The target is a putative phosphoribosyltransferase from Chloroflexota, with this sequence: MRVPEPVCEICGLPQKRAGICAACSTKSPPYRALRSWVAFDGPIRQALHQLKYRRNIALGDALAYPLTEYLAGLNWPVEAVVPVPLGAKRMRERGYNQVGLVARPLAALAGWRYAPGALARSRETRSQVGLTAAERQENMRDAFHSASRLVAGRTVLLMDDVATTGSTLRSGAEALLSSGAREVYALTIARALPHHGLKIV

Our starting nanobody, numbered sequentially along its chain, is: EVQLVESGGGVVQPGGSLRLSCAASGSLSDMFVLYWYRQAAGIERELIATIVLEDITWYVDSVKGRFTISRDNSENTMYLQMNSLRAEDTGLYYCAAAEISSGRWIIYWGQGTLVTVSS

Computed backbone of the complex, before any changes:
């Protein structure tokens, strides 16, 4: 199930009218645009579980073909693909980054550089000891650092498997831009859309 | 276990059309990926078309605009409509389908149907 149109031009969330949503107009994210290929539902949830827990390379390859075609339709001037990294602990436990199972073949199909080392998680960059409630909430943001030689002067596609609020992608994009990336676009395979078009909260 | 059986192959002149069928013994609606591959003599099997996530299609560049993958879930059959056929389209055509069953990724393969494009 594709993400329903129209979407916000920046954050890619479904909305009633074309344009930029109020939240993005007030405080624009660091990425140029975020798009998500499909809504996070039963079929794609099962597929993403296979990537995450079963290292399903064949599935990753199968998804990369139509996802690359979706990206081509966006006309983004991408030069390099950077997957959102796992933390060191999870990498030791799992042995692979599930986002890479799609991002690597996608980069190959598109003819773009694949740069998984361009972004890494900053382990314990901020201690929570002595923080207020507000500081703890901000400290819960993902923290990243980037290797500038891999992204400097380039338009980067930052990829993750699922977006909810986009906070991970905002933090990753900030790090890439701080290291000299010219622009950052963001893509997720799925978007978590609780109550899209149906909710009253 | 799901069995897949291709039919509709044959001999056709360049510029002609063929429609391949792939009948499944089980439900195609449960499949995550439906595939068509082809294999020319002396060459490795090539993925040429897919359907993923119910209705998202993809085609390799060499067949785009000429071939159409489709399915009919009520008949448990997928199709490959091949138009504007060329000599380089000659080969064995295989369907495949993949699902998650009992937490495992399973791919089912057909046996192939021969398409010959010659004048």
């Amino acid at each position: 199930m594709r993400v329903p149109e129209p979407v916000c031009e920046i954050c890619g969330l479904p909305q009633k009218r074309a344009g930029i949503c109020a939240a993005c107009s007030t405080k624009s994210p660091p990425y140029r645009a975020l798009r998500s290929w499909v809504a996070f539902d039963g079929p794609i949830r099962q597929a993403l579980h296979q990537l995450k827990y079963r290292r399903n390379i064949a599935l990753g390859d199968a998804l990369a073909y139509p996802l690359t075609e979706y990206l081509a339709g966006l006309n983004w001037p991408v030069e390099a693909v950077v997957p959102v990294p796992l933390g060191a602990k999870r990498m030791r436990e799992r042995g692979y980054n599930q986002v890479g199972l799609v991002a690597r073949p996608l980069a190959a199909l598109a003819g773009w550089r694949y740069a998984p080392g361009a972004l890494a998680r900053s382990r314990e960059t901020r201690s929570q000891v002595g923080l207020t409630a507000a500081e703890r909430q901000e400290n819960m943001r993902d923290a990243f650092h980037s290797a500038s030689r891999l992204v400097a002067g380039r338009t980067v596609l930052l990829m993750d498997d699922v977006a909810t609020t986009g906070s991970t992608l905002r933090s990753g994009a900030e790090a890439l831009l701080s290291s000299g990336a010219r622009e950052v676009y963001a893509l997720t395979i799925a978007r978590a859309l609780p109550h899209h078009g149906l909710k009253i909260v | 276990e799901v069995q897949l059986v291709e039919s509709g192959g044959g001999v056709v002149q360049p510029g002609g059309s063929l429609r391949l069928s792939c009948a499944a013994s089980g439900s195609l609606s449960d499949m995550f990926v439906l595939y068509w591959y082809r294999q020319a003599a002396g060459i490795e099997r090539e993925l040429i078309a897919t359907i993923v996530l119910e209705d998202i299609t993809w085609y390799v560049d060499s067949v785009k605009g000429r071939f159409t993958i489709s399915r009919d879930n009520s008949e448990n059959t997928m199709y490959l409509q091949m138009n504007s056929l060329r000599a380089e389209d000659t080969g064995l055509y295989y369907c495949a389908a993949a699902e998650i069953s009992s937490g495992r990724w399973i791919i089912y393969w057909g046996q192939g149907t021969l398409v010959t494009v010659s004048s």

Every structure and every effect on binding described here comes from a prediction model, and none has been measured in the laboratory.

We begin in the binder's CDR3 with W105F, and predicted binding is greatly improved. The tryptophan lies against target N56 and L59, where a loop meets a helix, and the phenylalanine keeps both and adds A58. Elsewhere, binder F32 gains target L63 and loses Q46, while binder I100 gains target A47. The smaller ring may fit this spot more neatly and let the neighbouring loops settle. This variant becomes the incumbent, the design on which we build.

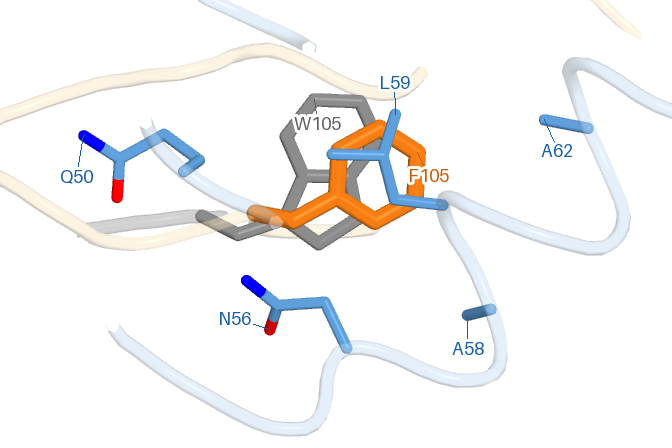
W105F near target N56, A58 and L59, with the old side chain in gray, the new one in orange and target residues in blue. In every panel, a dashed line is a polar contact in that particular model; the text counts only contacts that most of the models share.

With G103M, in the same loop, the modelled interface deteriorates sharply. In the incumbent, the glycine backbone forms a hydrogen bond to target R54. Methionine loses that bond and only grazes Q50 and R54. Binder S101 and S102 pick up backbone hydrogen bonds to target Q50, and binder I100 reaches target L59, but these gains do not compensate. The loop seems to rearrange around the added side chain.

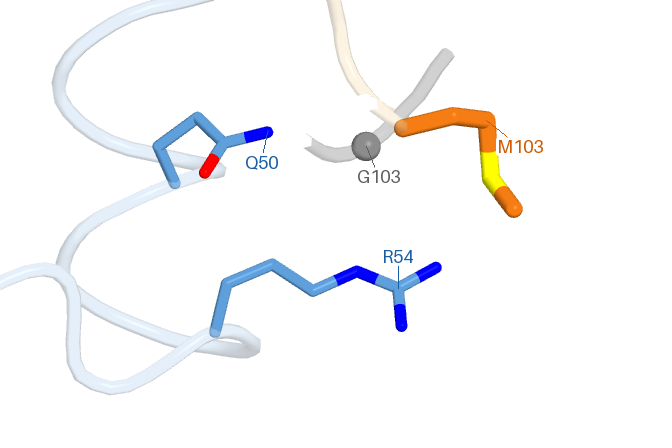
G103M beside target Q50 and R54.

Over in CDR1, F32K is predicted to be very damaging. The phenylalanine sits among target P43, I44, A47, L59 and L63, a hydrophobic patch formed by helical residues. With lysine there, the model cannot place the binder reliably. We can infer that trading an aromatic ring for a flexible, charged chain is costly on a surface with so little to offer a charge.

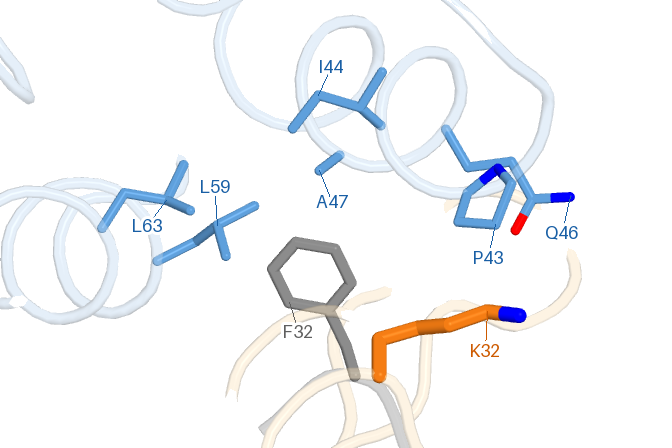
F32K with target P43, I44, A47, L59 and L63.

W58F, in CDR2, leaves predicted binding much reduced. The tryptophan rests against target Y65, while the phenylalanine touches Y65, P66 and E69 along the same helix. The contacts alone therefore do not explain the loss. Perhaps the broader indole fits Y65 better or supports the binder's own structure. Notice that touching more residues need not make a better design.

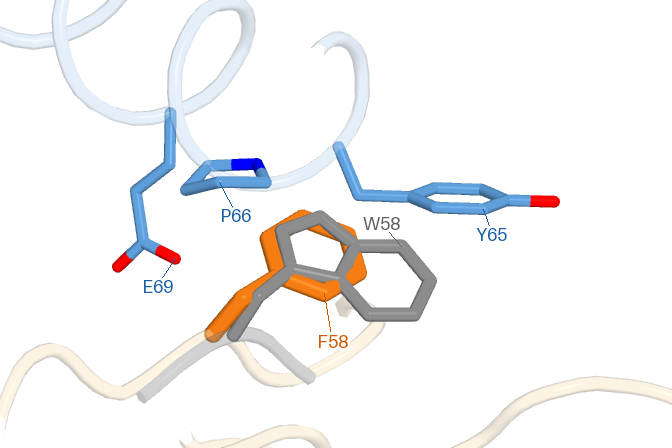
W58F alongside target Y65, P66 and E69.

The next variant carries D55V, also in CDR2, and the modelled interface deteriorates badly. The aspartate has no consistent contact with the target in the incumbent, yet with valine no dependable binding arrangement emerges. We have no lost contact to blame. One possibility is that a hydrophobic, beta-branched residue disturbs the shape of this loop.

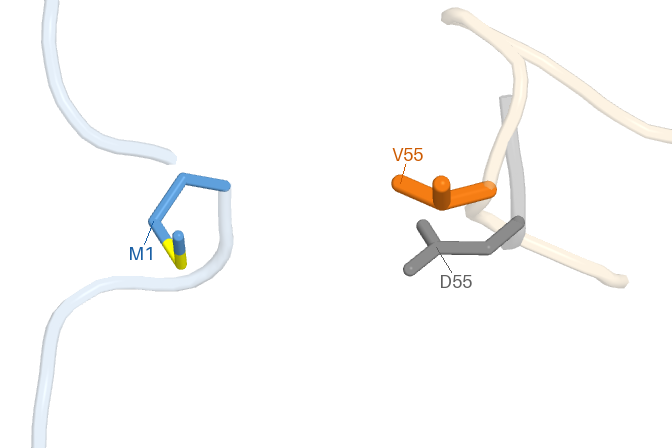
D55V shown with target M1.

Returning to binder position 58, we find that W58M is predicted to be highly damaging. Where tryptophan meets the ring of target Y65, methionine offers only a flexible chain, and the binder's placement becomes uncertain. Since phenylalanine also fares poorly, neither hydrophobicity nor aromaticity alone appears to be enough here.

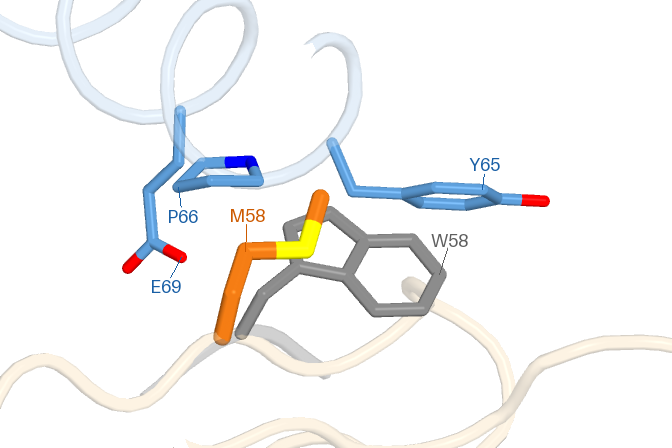
W58M near target Y65, P66 and E69.

What about F105L in CDR3? Predicted binding is greatly reduced. The phenylalanine covers target N56, A58 and L59, whereas the leucine variant yields no trustworthy complex. Going from tryptophan to phenylalanine helps, but going smaller again does not, which suggests that this spot favors a flat ring of moderate size.

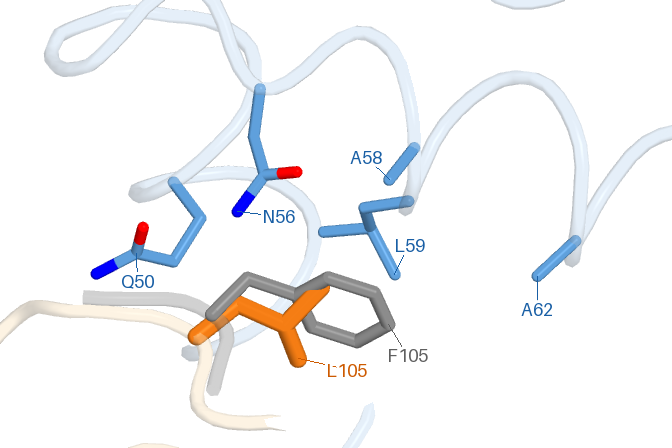
F105L with target N56, A58, L59 and A62.

G103A adds a methyl group to CDR3, and the modelled interface deteriorates severely. As with methionine, the backbone hydrogen bond to target R54 disappears, leaving only glancing contact with Q50 and R54, and binder S101 and S102 bond to target Q50. In addition, binder L53 loses target I44, and binder F105 loses target A58. That a small side chain and a long one behave so similarly suggests that the loop needs the backbone freedom of glycine.

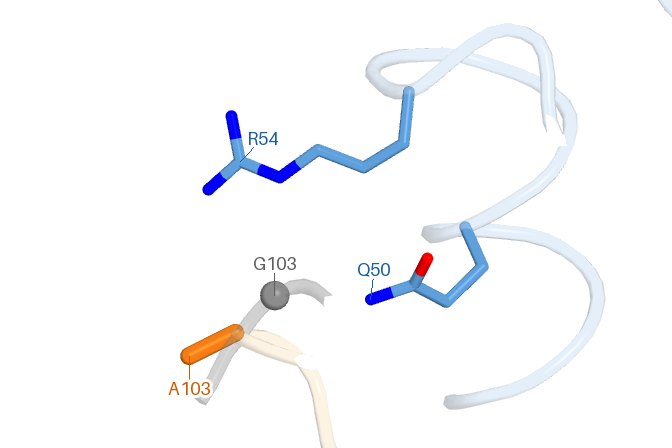
G103A next to target Q50 and R54.

Now take I56W in CDR2, where predicted binding is improved. The isoleucine contacts target loop residues R2 and W37. Tryptophan retains these and extends to V38 and to Y70 on a helix, so the larger ring plausibly covers surface that isoleucine cannot reach. Its neighbours gain too: binder D55 forms a salt bridge with target R2, and binder W58 now meets target E69. This variant, carrying W105F/I56W, becomes the incumbent.

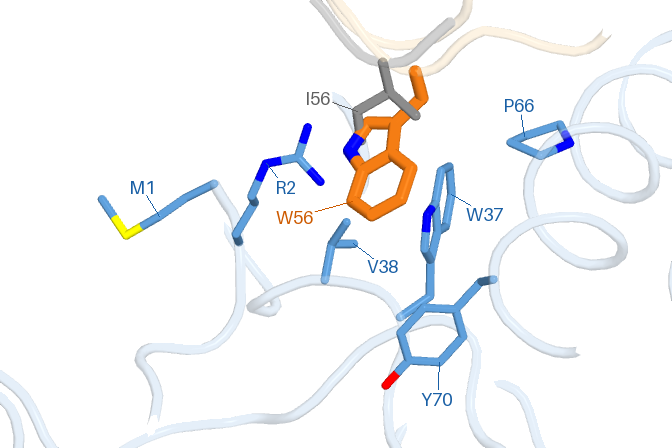
I56W among target R2, W37, V38 and Y70.

On that background, the CDR2 edit W58A is predicted to be severely damaging. The tryptophan now spans target Y65 and E69, and once it is cut back to a methyl group, the model finds no convincing way to dock the binder. Phenylalanine, methionine and alanine all fall far short, so the size and shape of the whole indole probably matter.

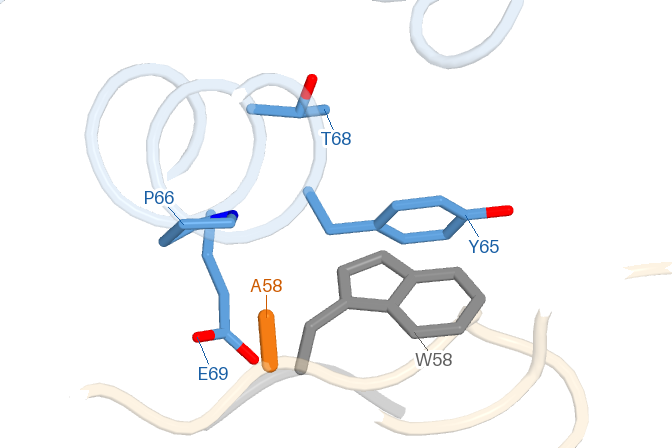
W58A with target Y65, P66, T68 and E69.

Predicted binding is strongly reduced by V52T, another CDR2 edit. The valine sits against P66 in a target helix, and with threonine the binder's position is no longer well defined. These side chains have nearly the same shape, with a hydroxyl replacing a methyl group. The likely cost is putting that polar group in a nonpolar setting without a hydrogen-bond partner.

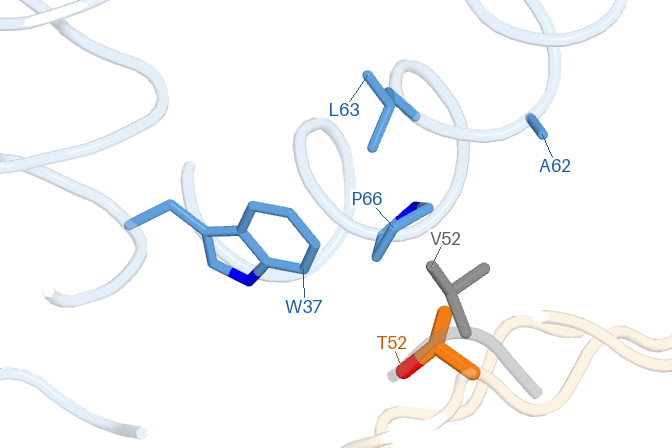
V52T, laid onto the earlier design's pose, with target W37, A62, L63 and P66.

Back in CDR3, R104N is predicted to be damaging, though less so than the threonine edit. Arginine and asparagine both merely brush target Q50, so the contacts give us no explanation. The arginine's charge or length may help indirectly, perhaps by supporting the loop between binder G103 and F105.

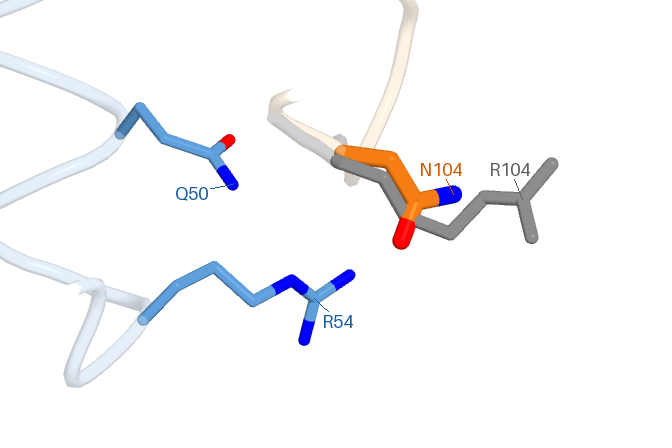
R104N near target Q50 and R54.

One residue along, F105M makes the modelled interface deteriorate steeply. The incumbent's phenylalanine lies over target A58 and L59, while the methionine variant cannot be placed with any certainty. Like leucine, methionine is hydrophobic but has no rigid, flat face, which strengthens the inference that a compact aromatic ring suits this site.

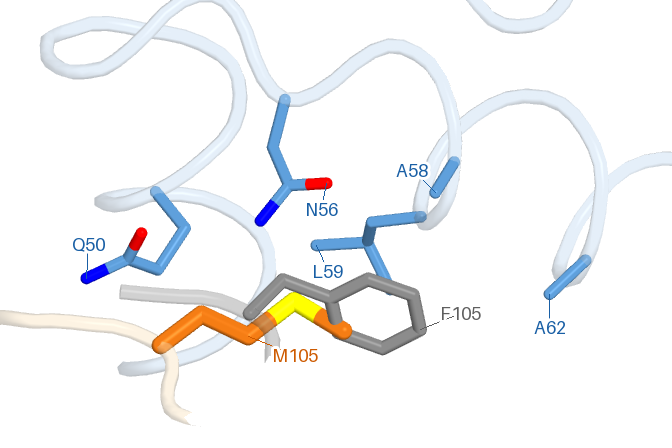
F105M beside target N56, A58, L59 and A62.

With L53W in CDR2, predicted binding is heavily reduced. The leucine nestles between target W37, in a loop, and P43 and I44, in a helix. Tryptophan leaves the complex unresolved, possibly because the space is too tight for it. Compare binder position 56, where the same residue helps: extra bulk seems useful only where there is room to receive it.

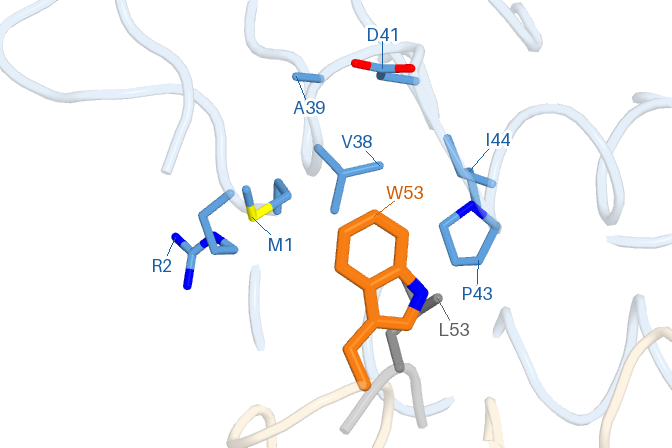
L53W with target V38, A39, D41, P43 and I44.

D55G removes a CDR2 side chain altogether and is predicted to be very damaging. In the incumbent, the aspartate pairs with the positive charge of target R2, whereas glycine makes no lasting contact. Losing the salt bridge probably contributes. But remember that valine is damaging in a design without that bridge, so the aspartate may also help to hold the loop in shape.

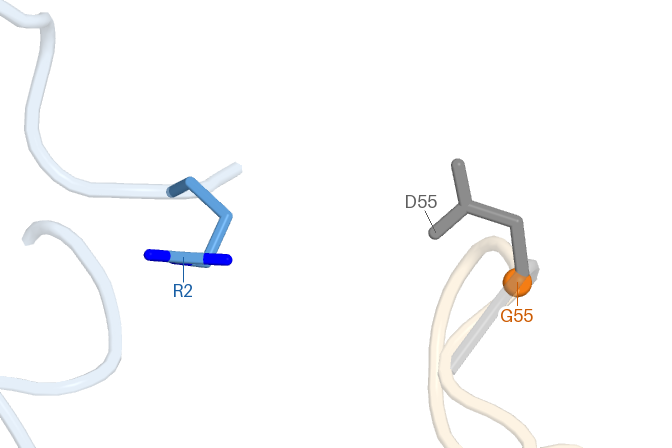
D55G shown with target R2.

When the CDR2 edit is V52Q, the modelled interface deteriorates greatly. Valine's contact with target P66 gives way to a complex the model cannot settle on. Glutamine is both longer and more polar. Taken with threonine, which changes polarity while keeping the shape, it points to a preference for a compact, nonpolar side chain.

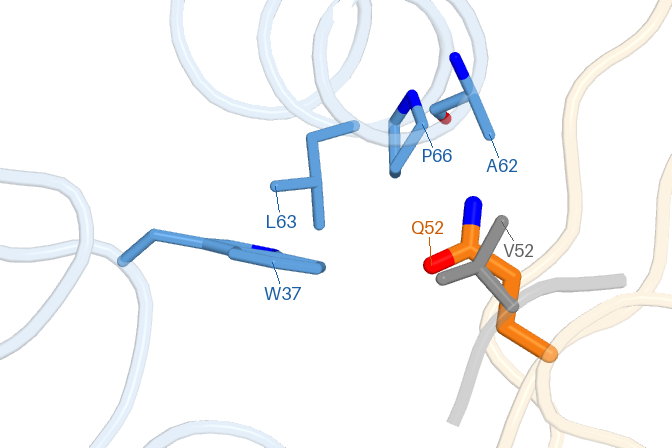
V52Q, laid onto the earlier design's pose, near target W37, A62, L63 and P66.

The best design overall is therefore W105F/I56W. Its predicted binding is greatly improved over the start, and its interface is modelled with confidence. Here is its sequence: EVQLVESGGGVVQPGGSLRLSCAASGSLSDMFVLYWYRQAAGIERELIATIVLEDWTWYVDSVKGRFTISRDNSENTMYLQMNSLRAEDTGLYYCAAAEISSGRFIIYWGQGTLVTVSS

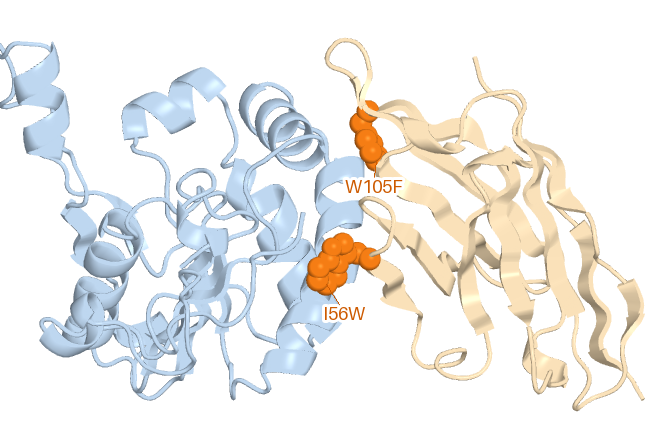
The whole final complex, with the target in pale blue, the binder in pale orange and the side chains changed by W105F/I56W as orange spheres.

So what does this target want from a binder? The predictions favor a largely hydrophobic face, with each side chain sized to its site. They favor phenylalanine at binder position 105, against target A58 and L59, and at position 32, against target P43, A47, L59 and L63. They favor tryptophan at binder position 56, reaching across target R2, W37, V38 and Y70, and at position 58, along target Y65 and E69. Smaller aliphatic residues complete this face, with binder V52 on target P66 and binder L53 among target W37, P43 and I44.

Around that core, the predictions favor binder D55, which pairs with target R2, and binder G103, whose backbone bonds to target R54. Binder R104 is preferred to asparagine, for reasons that remain unclear. The modelled interface also has binder L47 against target Y65, binder K64 in a salt bridge with target E69, and binder I100 along target Q46, A47 and Q50, although no variant tests those positions.

What the predictions tell us to avoid in the binder is charge at 32, polarity at 52, a bulky ring at 53, shrinking the tryptophan at 58, replacing the ring at 105 with a nonaromatic chain, giving up the aspartate at 55, and adding even a small side chain at 103.